Engineer: A glutamate sits between a hydrophobic patch and an acidic rim on our target, a Lactuca protein with a bifunctional inhibitor/plant lipid transfer protein/seed storage helical domain.

The target is: MNVPYVYGIAMILFGTLLLVKTQGGITSLYCDIEKLIPCLQYGDPAVRPPSRDSECCINIREQEPCLCMFWRDPEFQEEFDTPGALRVARFCRITLPNAAICG

The starting nanobody is: QVQLQESGGGLVQAGGSLRLSCAASGSSSFVSKHGWYRQAPGKQRELLASIGFLGSTKYADSVKDRFTISRDNAKNTVYLQINSLKPEDTAVYYCNSKNYFGKRSGAEYWGQGTQVTVSS

How do they meet?

Analyst: All structures and binding outcomes here are computed predictions, not measurements. Numbering is sequential along each chain, with no antibody scheme.

That glutamate, target Glu79, hydrogen-bonds to the binder's CDR2 through Ser56 and the backbone of Phe53 and Leu54. Binder Lys33 and Lys58 form salt bridges with target Glu75 and Glu78, respectively. Binder Phe30, Phe53, Leu54 and Phe101 gather around target Leu40.

Engineer: The start is our incumbent, the best design so far, and each step mutates the incumbent. Gain, loss or no change from Lys33→Arg + Ser56→Asp + Tyr100→Gln?

Analyst: A large predicted loss. Lys33 in CDR1 and Tyr100 in CDR3 both meet target Glu75, while Ser56 lies against Glu78 and Glu79. The variant has no reliable pose. Aspartate may be repelled by those glutamates, but the mutations cannot be judged separately.

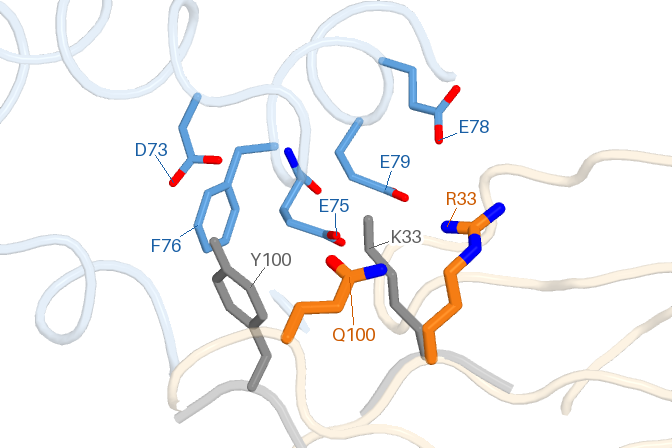
Tyr100→Gln and Lys33→Arg overlaid on the earlier pose, with old side chains gray, new ones orange, and target residues including Glu75 and Glu78 blue. Dashes in these pictures mark polar contacts in a single prediction; the description keeps to bonds found in a majority of the models.

Engineer: Does Ser56→Tyr leave affinity intact?

Analyst: No, predicted affinity drops. The small serine hydrogen-bonds to target Glu79 while resting against Glu78. Tyrosine carries its hydroxyl much farther out and probably cannot reproduce that geometry, though its placement is uncertain.

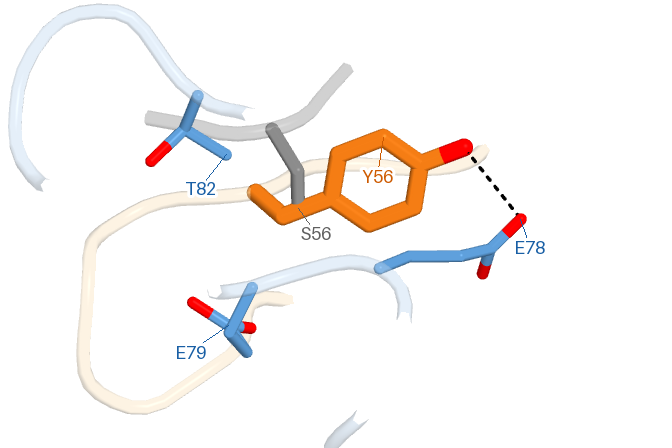
Ser56→Tyr beside target Glu78, Glu79 and Thr82.

Engineer: Is Gly52→Leu + Tyr100→Ile + Phe101→Ser better, worse or the same as the incumbent?

Analyst: Far worse in the prediction. Gly52 in CDR2 grazes target Glu79, Tyr100 rests on Glu75, and Phe101 in CDR3 covers Ile33, Glu34, Ile37, Leu40 and Phe76. Serine could hardly cover that mostly hydrophobic surface, but with several mutations and no dependable pose, that is only one possible cause.

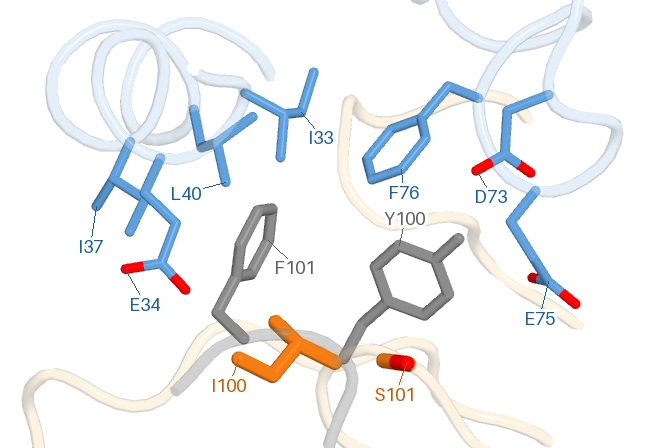
Phe101→Ser and Tyr100→Ile overlaid on the earlier pose, near target Ile33, Ile37, Leu40, Glu75 and Phe76.

Engineer: Is the Ser56→Gln variant a stronger binder?

Analyst: No, it is predicted to be much weaker. Glutamine can donate hydrogen bonds, yet no convincing complex emerges. Polarity alone seems insufficient to replace serine at target Glu79, and a short reach may matter too.

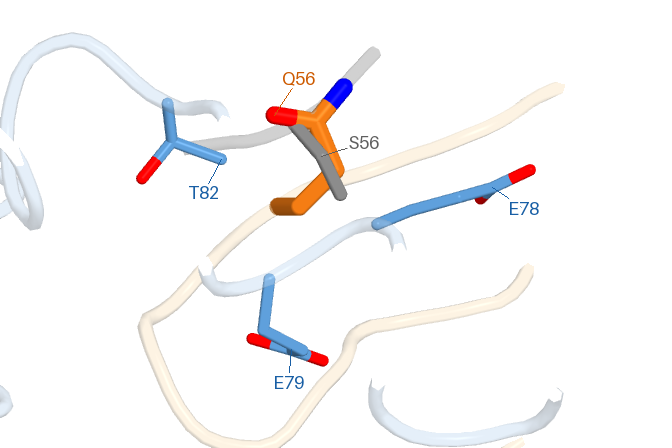
Ser56→Gln beside target Glu78, Glu79 and Thr82.

Engineer: Would Ser56→Phe + Lys58→His + Phe101→Leu outcompete the incumbent?

Analyst: No, it is expected to lose badly. In CDR2, phenylalanine lacks the hydroxyl that bonds to target Glu79, and mostly neutral histidine is a poor salt-bridge partner for Glu78. Leucine offers the hydrophobic patch less surface than Phe101. Any of these could contribute, as the new contacts are unresolved.

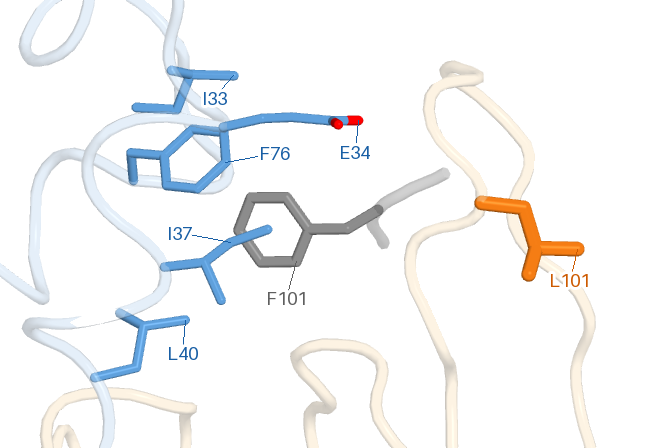
Phe101→Leu overlaid on the earlier pose, among target Ile33, Glu34, Ile37, Leu40 and Phe76.

Engineer: Does Tyr100→His lose or gain affinity?

Analyst: It loses predicted affinity. Histidine keeps the contact with target Glu75 and adds Phe76. Elsewhere, however, binder Phe30 leaves target Leu40, and binder Gly102 loses its backbone hydrogen bond to Glu34. Those losses may outweigh the local addition.

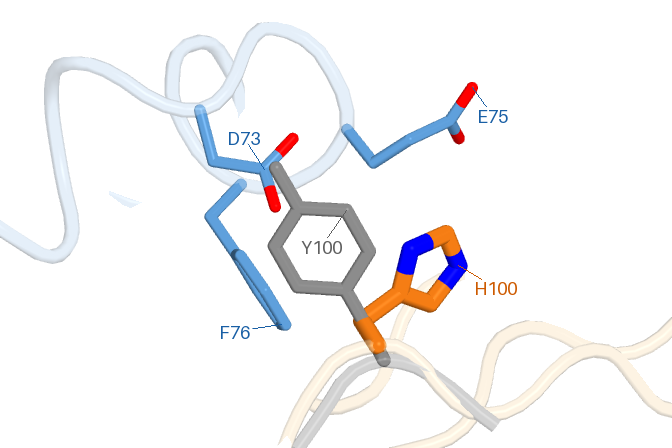
Tyr100→His near target Asp73, Glu75 and Phe76, with the old binder overlaid on the new pose.

Engineer: Gain, loss or no change from Lys33→Asp + Ser56→Leu + Gly102→Lys?

Analyst: A large computed loss. Aspartate puts a negative charge where lysine pairs with target Glu75, and leucine cannot make serine's bond to Glu79. Position 102 in CDR3 acquires a side chain where the backbone bonds to target Glu34. All are plausible costs, but there is no trustworthy pose to check.

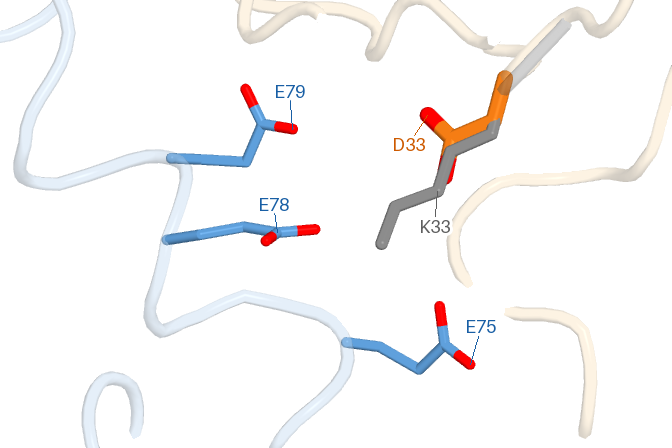
Lys33→Asp overlaid on the earlier pose, facing target Glu75, Glu78 and Glu79.

Engineer: Does Gly52→Asn + Gly55→Tyr + Tyr100→Val leave affinity intact?

Analyst: No, predicted affinity drops sharply. Both CDR2 glycines lightly touch target Glu79, and Gly55 also brushes Gly43 and Thr82. Side chains here might crowd or reshape the loop, while valine removes the ring lying on Glu75. The variant's own position is uncertain.

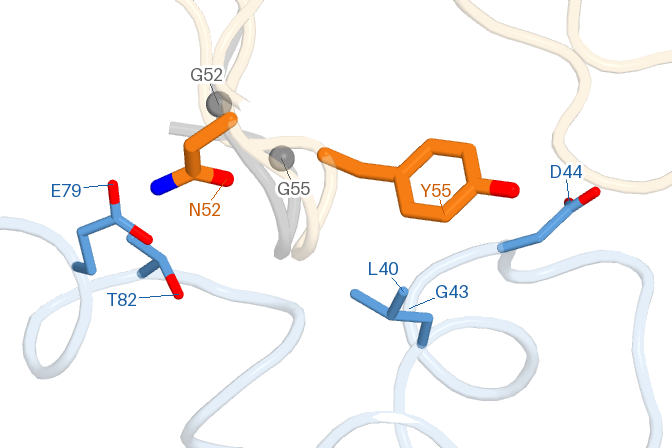
Gly55→Tyr and Gly52→Asn near target Leu40, Gly43, Glu79 and Thr82.

Engineer: Is Gly52→Val alone better, worse or the same?

Analyst: Far worse, as modelled. Glycine's faint contact with target Glu79 does not explain that, and the variant cannot be placed reliably. I infer that the loop needs glycine's small size or flexibility, which also fits the variants carrying leucine and asparagine there.

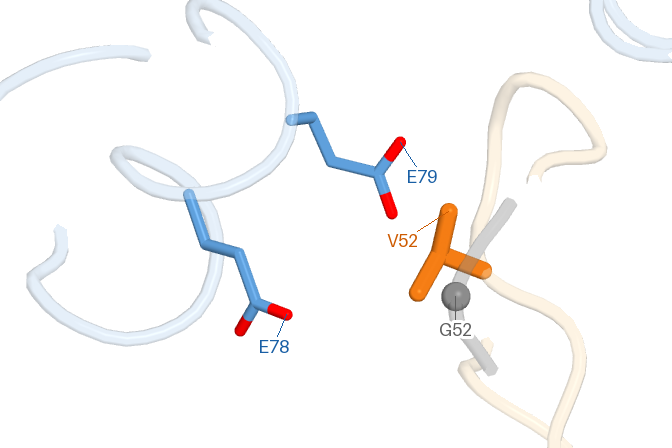
Gly52→Val beside target Glu78 and Glu79.

Engineer: Is Leu54→Arg + Ser56→Arg + Tyr100→Leu a stronger binder?

Analyst: No, it is predicted to be far weaker. Arginines might seem suited to an acidic rim, but Leu54 touches nonpolar target Leu40 and Ala85, where charge could be costly. The serine at Glu79 and the ring at Glu75 go too, and no clear pose remains.

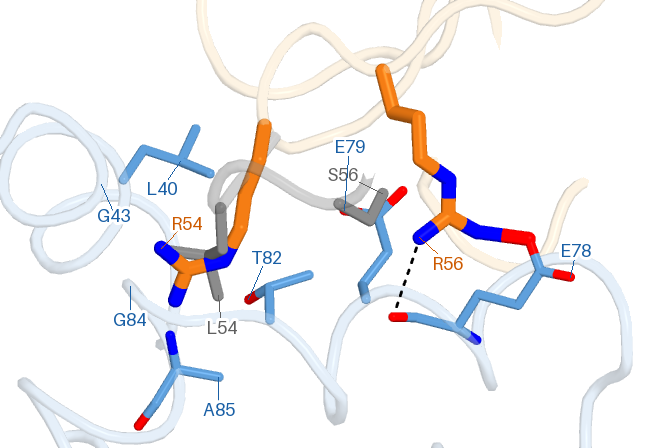
Leu54→Arg and Ser56→Arg near target Leu40, Glu78, Glu79 and Ala85.

Engineer: Would Tyr100→Phe outcompete the incumbent, still our starting design?

Analyst: No, the prediction is that it would lose. Tyrosine lies against target Glu75, and removing just its hydroxyl leaves the complex poorly defined. The hydroxyl appears useful, though the contacts do not show why.

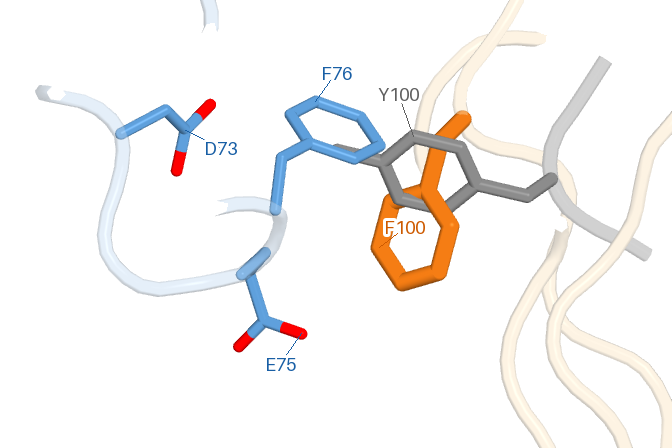
Tyr100→Phe beside target Asp73, Glu75 and Phe76.

Engineer: Does Phe30→Arg lose or gain affinity?

Analyst: It gains predicted affinity and becomes the incumbent. This CDR1 position moves from target Leu40 and Gln41 to Ile37 as the pose shifts. Binder Val31 gains target Glu34 and Ile37, and framework Asn73 reaches Leu40. In exchange, binder Phe101 leaves Glu34 and Ile37, and Lys33 loses its hydrogen bond to the Glu75 backbone. Arginine forms no salt bridge, so the benefit may come from reseating the binder.

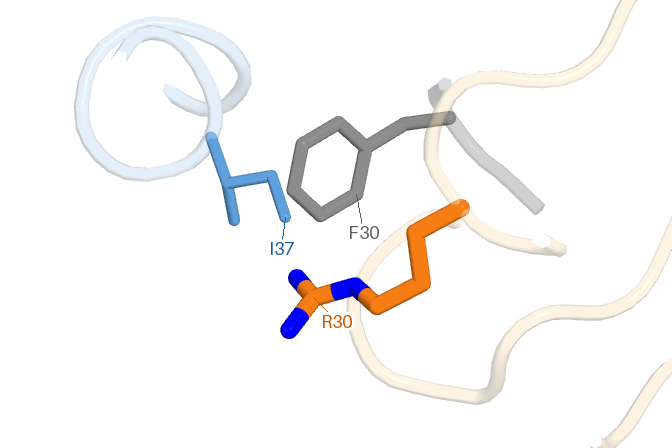
Phe30→Arg beside target Ile37, with the old binder overlaid on the new pose.

Engineer: Gain, loss or no change from Leu54→Trp?

Analyst: A large predicted gain, carried forward with Arg30. In the shifted pose, leucine engages only target Glu79. Tryptophan keeps that packing and backbone bond, and spreads across target Cys39, Leu40, Phe80, Gly84, Ala85 and Val88. It also hydrogen-bonds to the Cys39 backbone. The indole seems to fill a hydrophobic pocket between helices while satisfying its own polar group.

Elsewhere, binder Lys98 gains a salt bridge to target Glu75, Lys33 reaches Phe76, and Tyr100 reaches Phe70. Binder Asn73 leaves Leu40, and Phe101 loses a backbone bond to target Asp73.

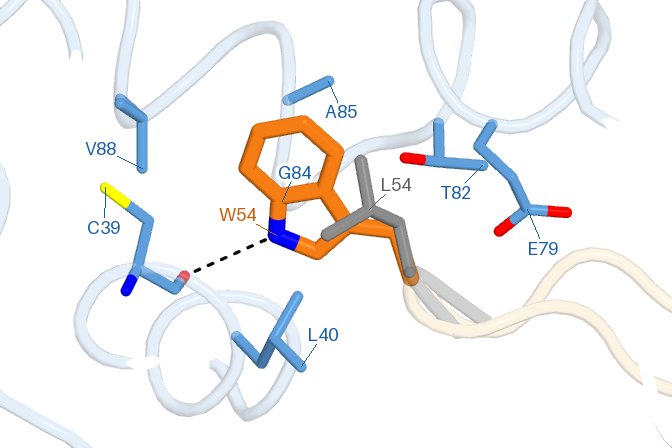
Leu54→Trp among target Cys39, Leu40, Glu79, Gly84, Ala85 and Val88.

Engineer: Does Tyr100→Ile leave this incumbent's affinity intact?

Analyst: No, computed affinity drops. Tyrosine now contacts target Ile33, Phe70, Asp73 and Phe76, whereas isoleucine reaches Glu75 and Phe76. The binder shifts, and its Val31 leaves target Ile33, Glu34 and Ile37. New contacts, including a salt bridge from binder Arg30 to Glu34, apparently do not repay the lost packing.

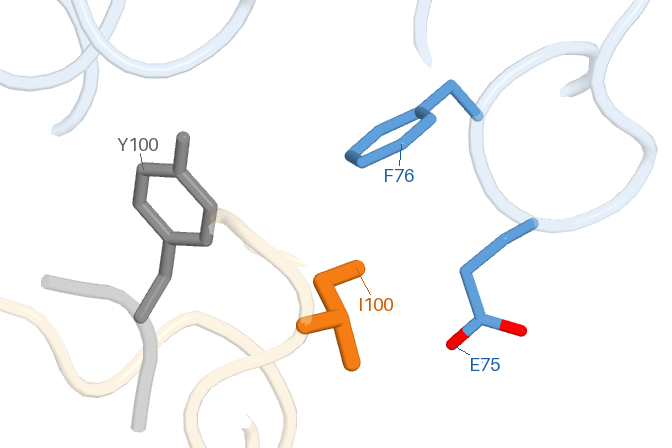
Tyr100→Ile near target Glu75 and Phe76, with the old binder overlaid on the new pose.

Engineer: Is Ser56→Lys + Tyr100→Ile + Gly102→Ile better, worse or the same?

Analyst: Far worse, by prediction. Lys56 trades serine's bond to target Glu79 for contact with Thr82, and Ile100 again sits on Glu75 and Phe76. Ile102 brushes Glu34, where glycine has no steady partner. As the pose moves, binder Val31 and Phe101 gain Leu40, but Arg30 leaves Ile37 and Val31 leaves Ile33 and Glu34. The loss exceeds that of Tyr100→Ile alone, suggesting a further cost from one or both added mutations.

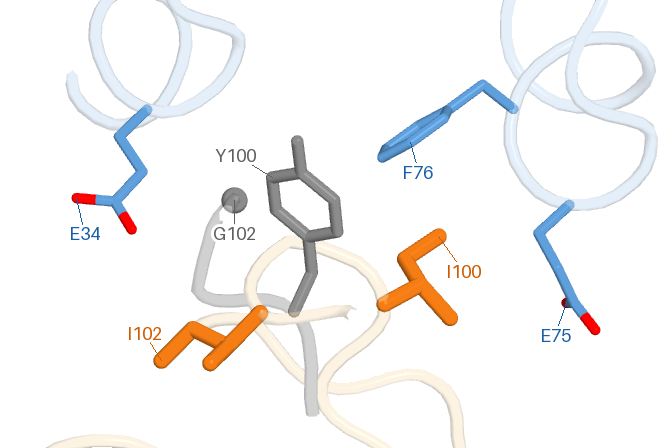
Tyr100→Ile and Gly102→Ile near target Glu34, Glu75 and Phe76, with the old binder overlaid on the new pose.

Engineer: Is Ser28→Val + Lys98→Arg + Asn99→Pro a stronger binder?

Analyst: Yes, it is predicted to be stronger, and all three mutations are kept. In CDR1, Val28 merely grazes target Glu34, where serine makes a backbone hydrogen bond. In CDR3, Arg98 gives up lysine's salt bridge to Glu75, and Pro99 loses a faint touch on Phe76. These contacts do not explain the gain. Proline might stiffen the loop, but no single mutation can take the credit.

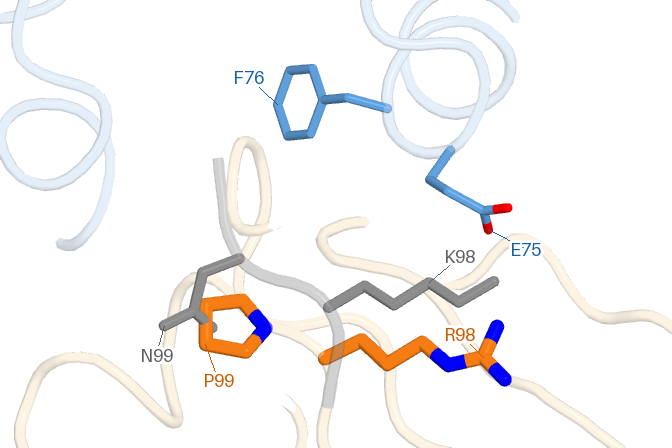
Lys98→Arg and Asn99→Pro near target Glu75 and Phe76.

Engineer: Which design is best overall?

Analyst: The one carrying Ser28→Val + Phe30→Arg + Leu54→Trp + Lys98→Arg + Asn99→Pro. It is predicted to bind far better than the start, with a confidently modelled interface.

Its sequence is: QVQLQESGGGLVQAGGSLRLSCAASGSVSRVSKHGWYRQAPGKQRELLASIGFWGSTKYADSVKDRFTISRDNAKNTVYLQINSLKPEDTAVYYCNSRPYFGKRSGAEYWGQGTQVTVSS

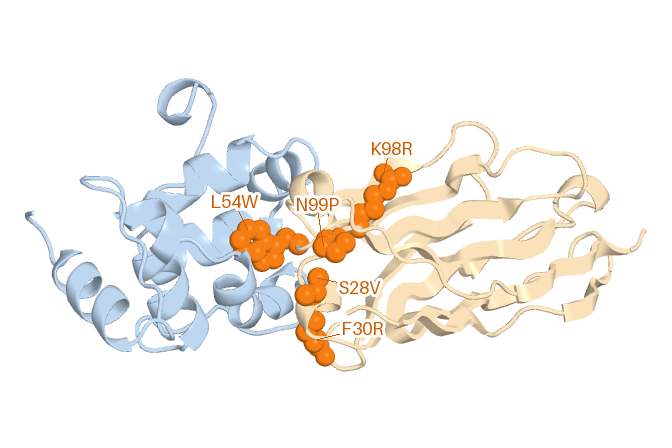
The final complex, with the target pale blue, the binder pale orange and side chains that differ from the start as orange spheres.

Engineer: What does this target want from a binder?

Analyst: The predictions favor an aromatic core in CDR2. Binder Trp54 fills the space by target Cys39, Phe80 and Val88, Phe53 covers Leu36, Ile37, Leu40 and Phe76, and both bond to Glu79 through their backbones. Around them, the preference is for glycine at 52 and a small hydroxyl side chain, serine, at 56.

In CDR1, arginine is favored over phenylalanine at 30, joining Val31 on target Ile37. In CDR3, tyrosine at 100 does better than histidine, phenylalanine or isoleucine, and ends up on target Glu75 and Phe76. Binder Phe101 covers target Ile33, Met69 and Phe70, while Lys33 and Lys58 pair with the acidic rim, although none of those three is mutated alone.

The predictions argue against enlarging binder positions 52 or 56 and against replacing Tyr100. More tentatively, since the evidence comes from combined mutations, they discourage acids facing the target's glutamates, charge at 54, and losing the ring at 101.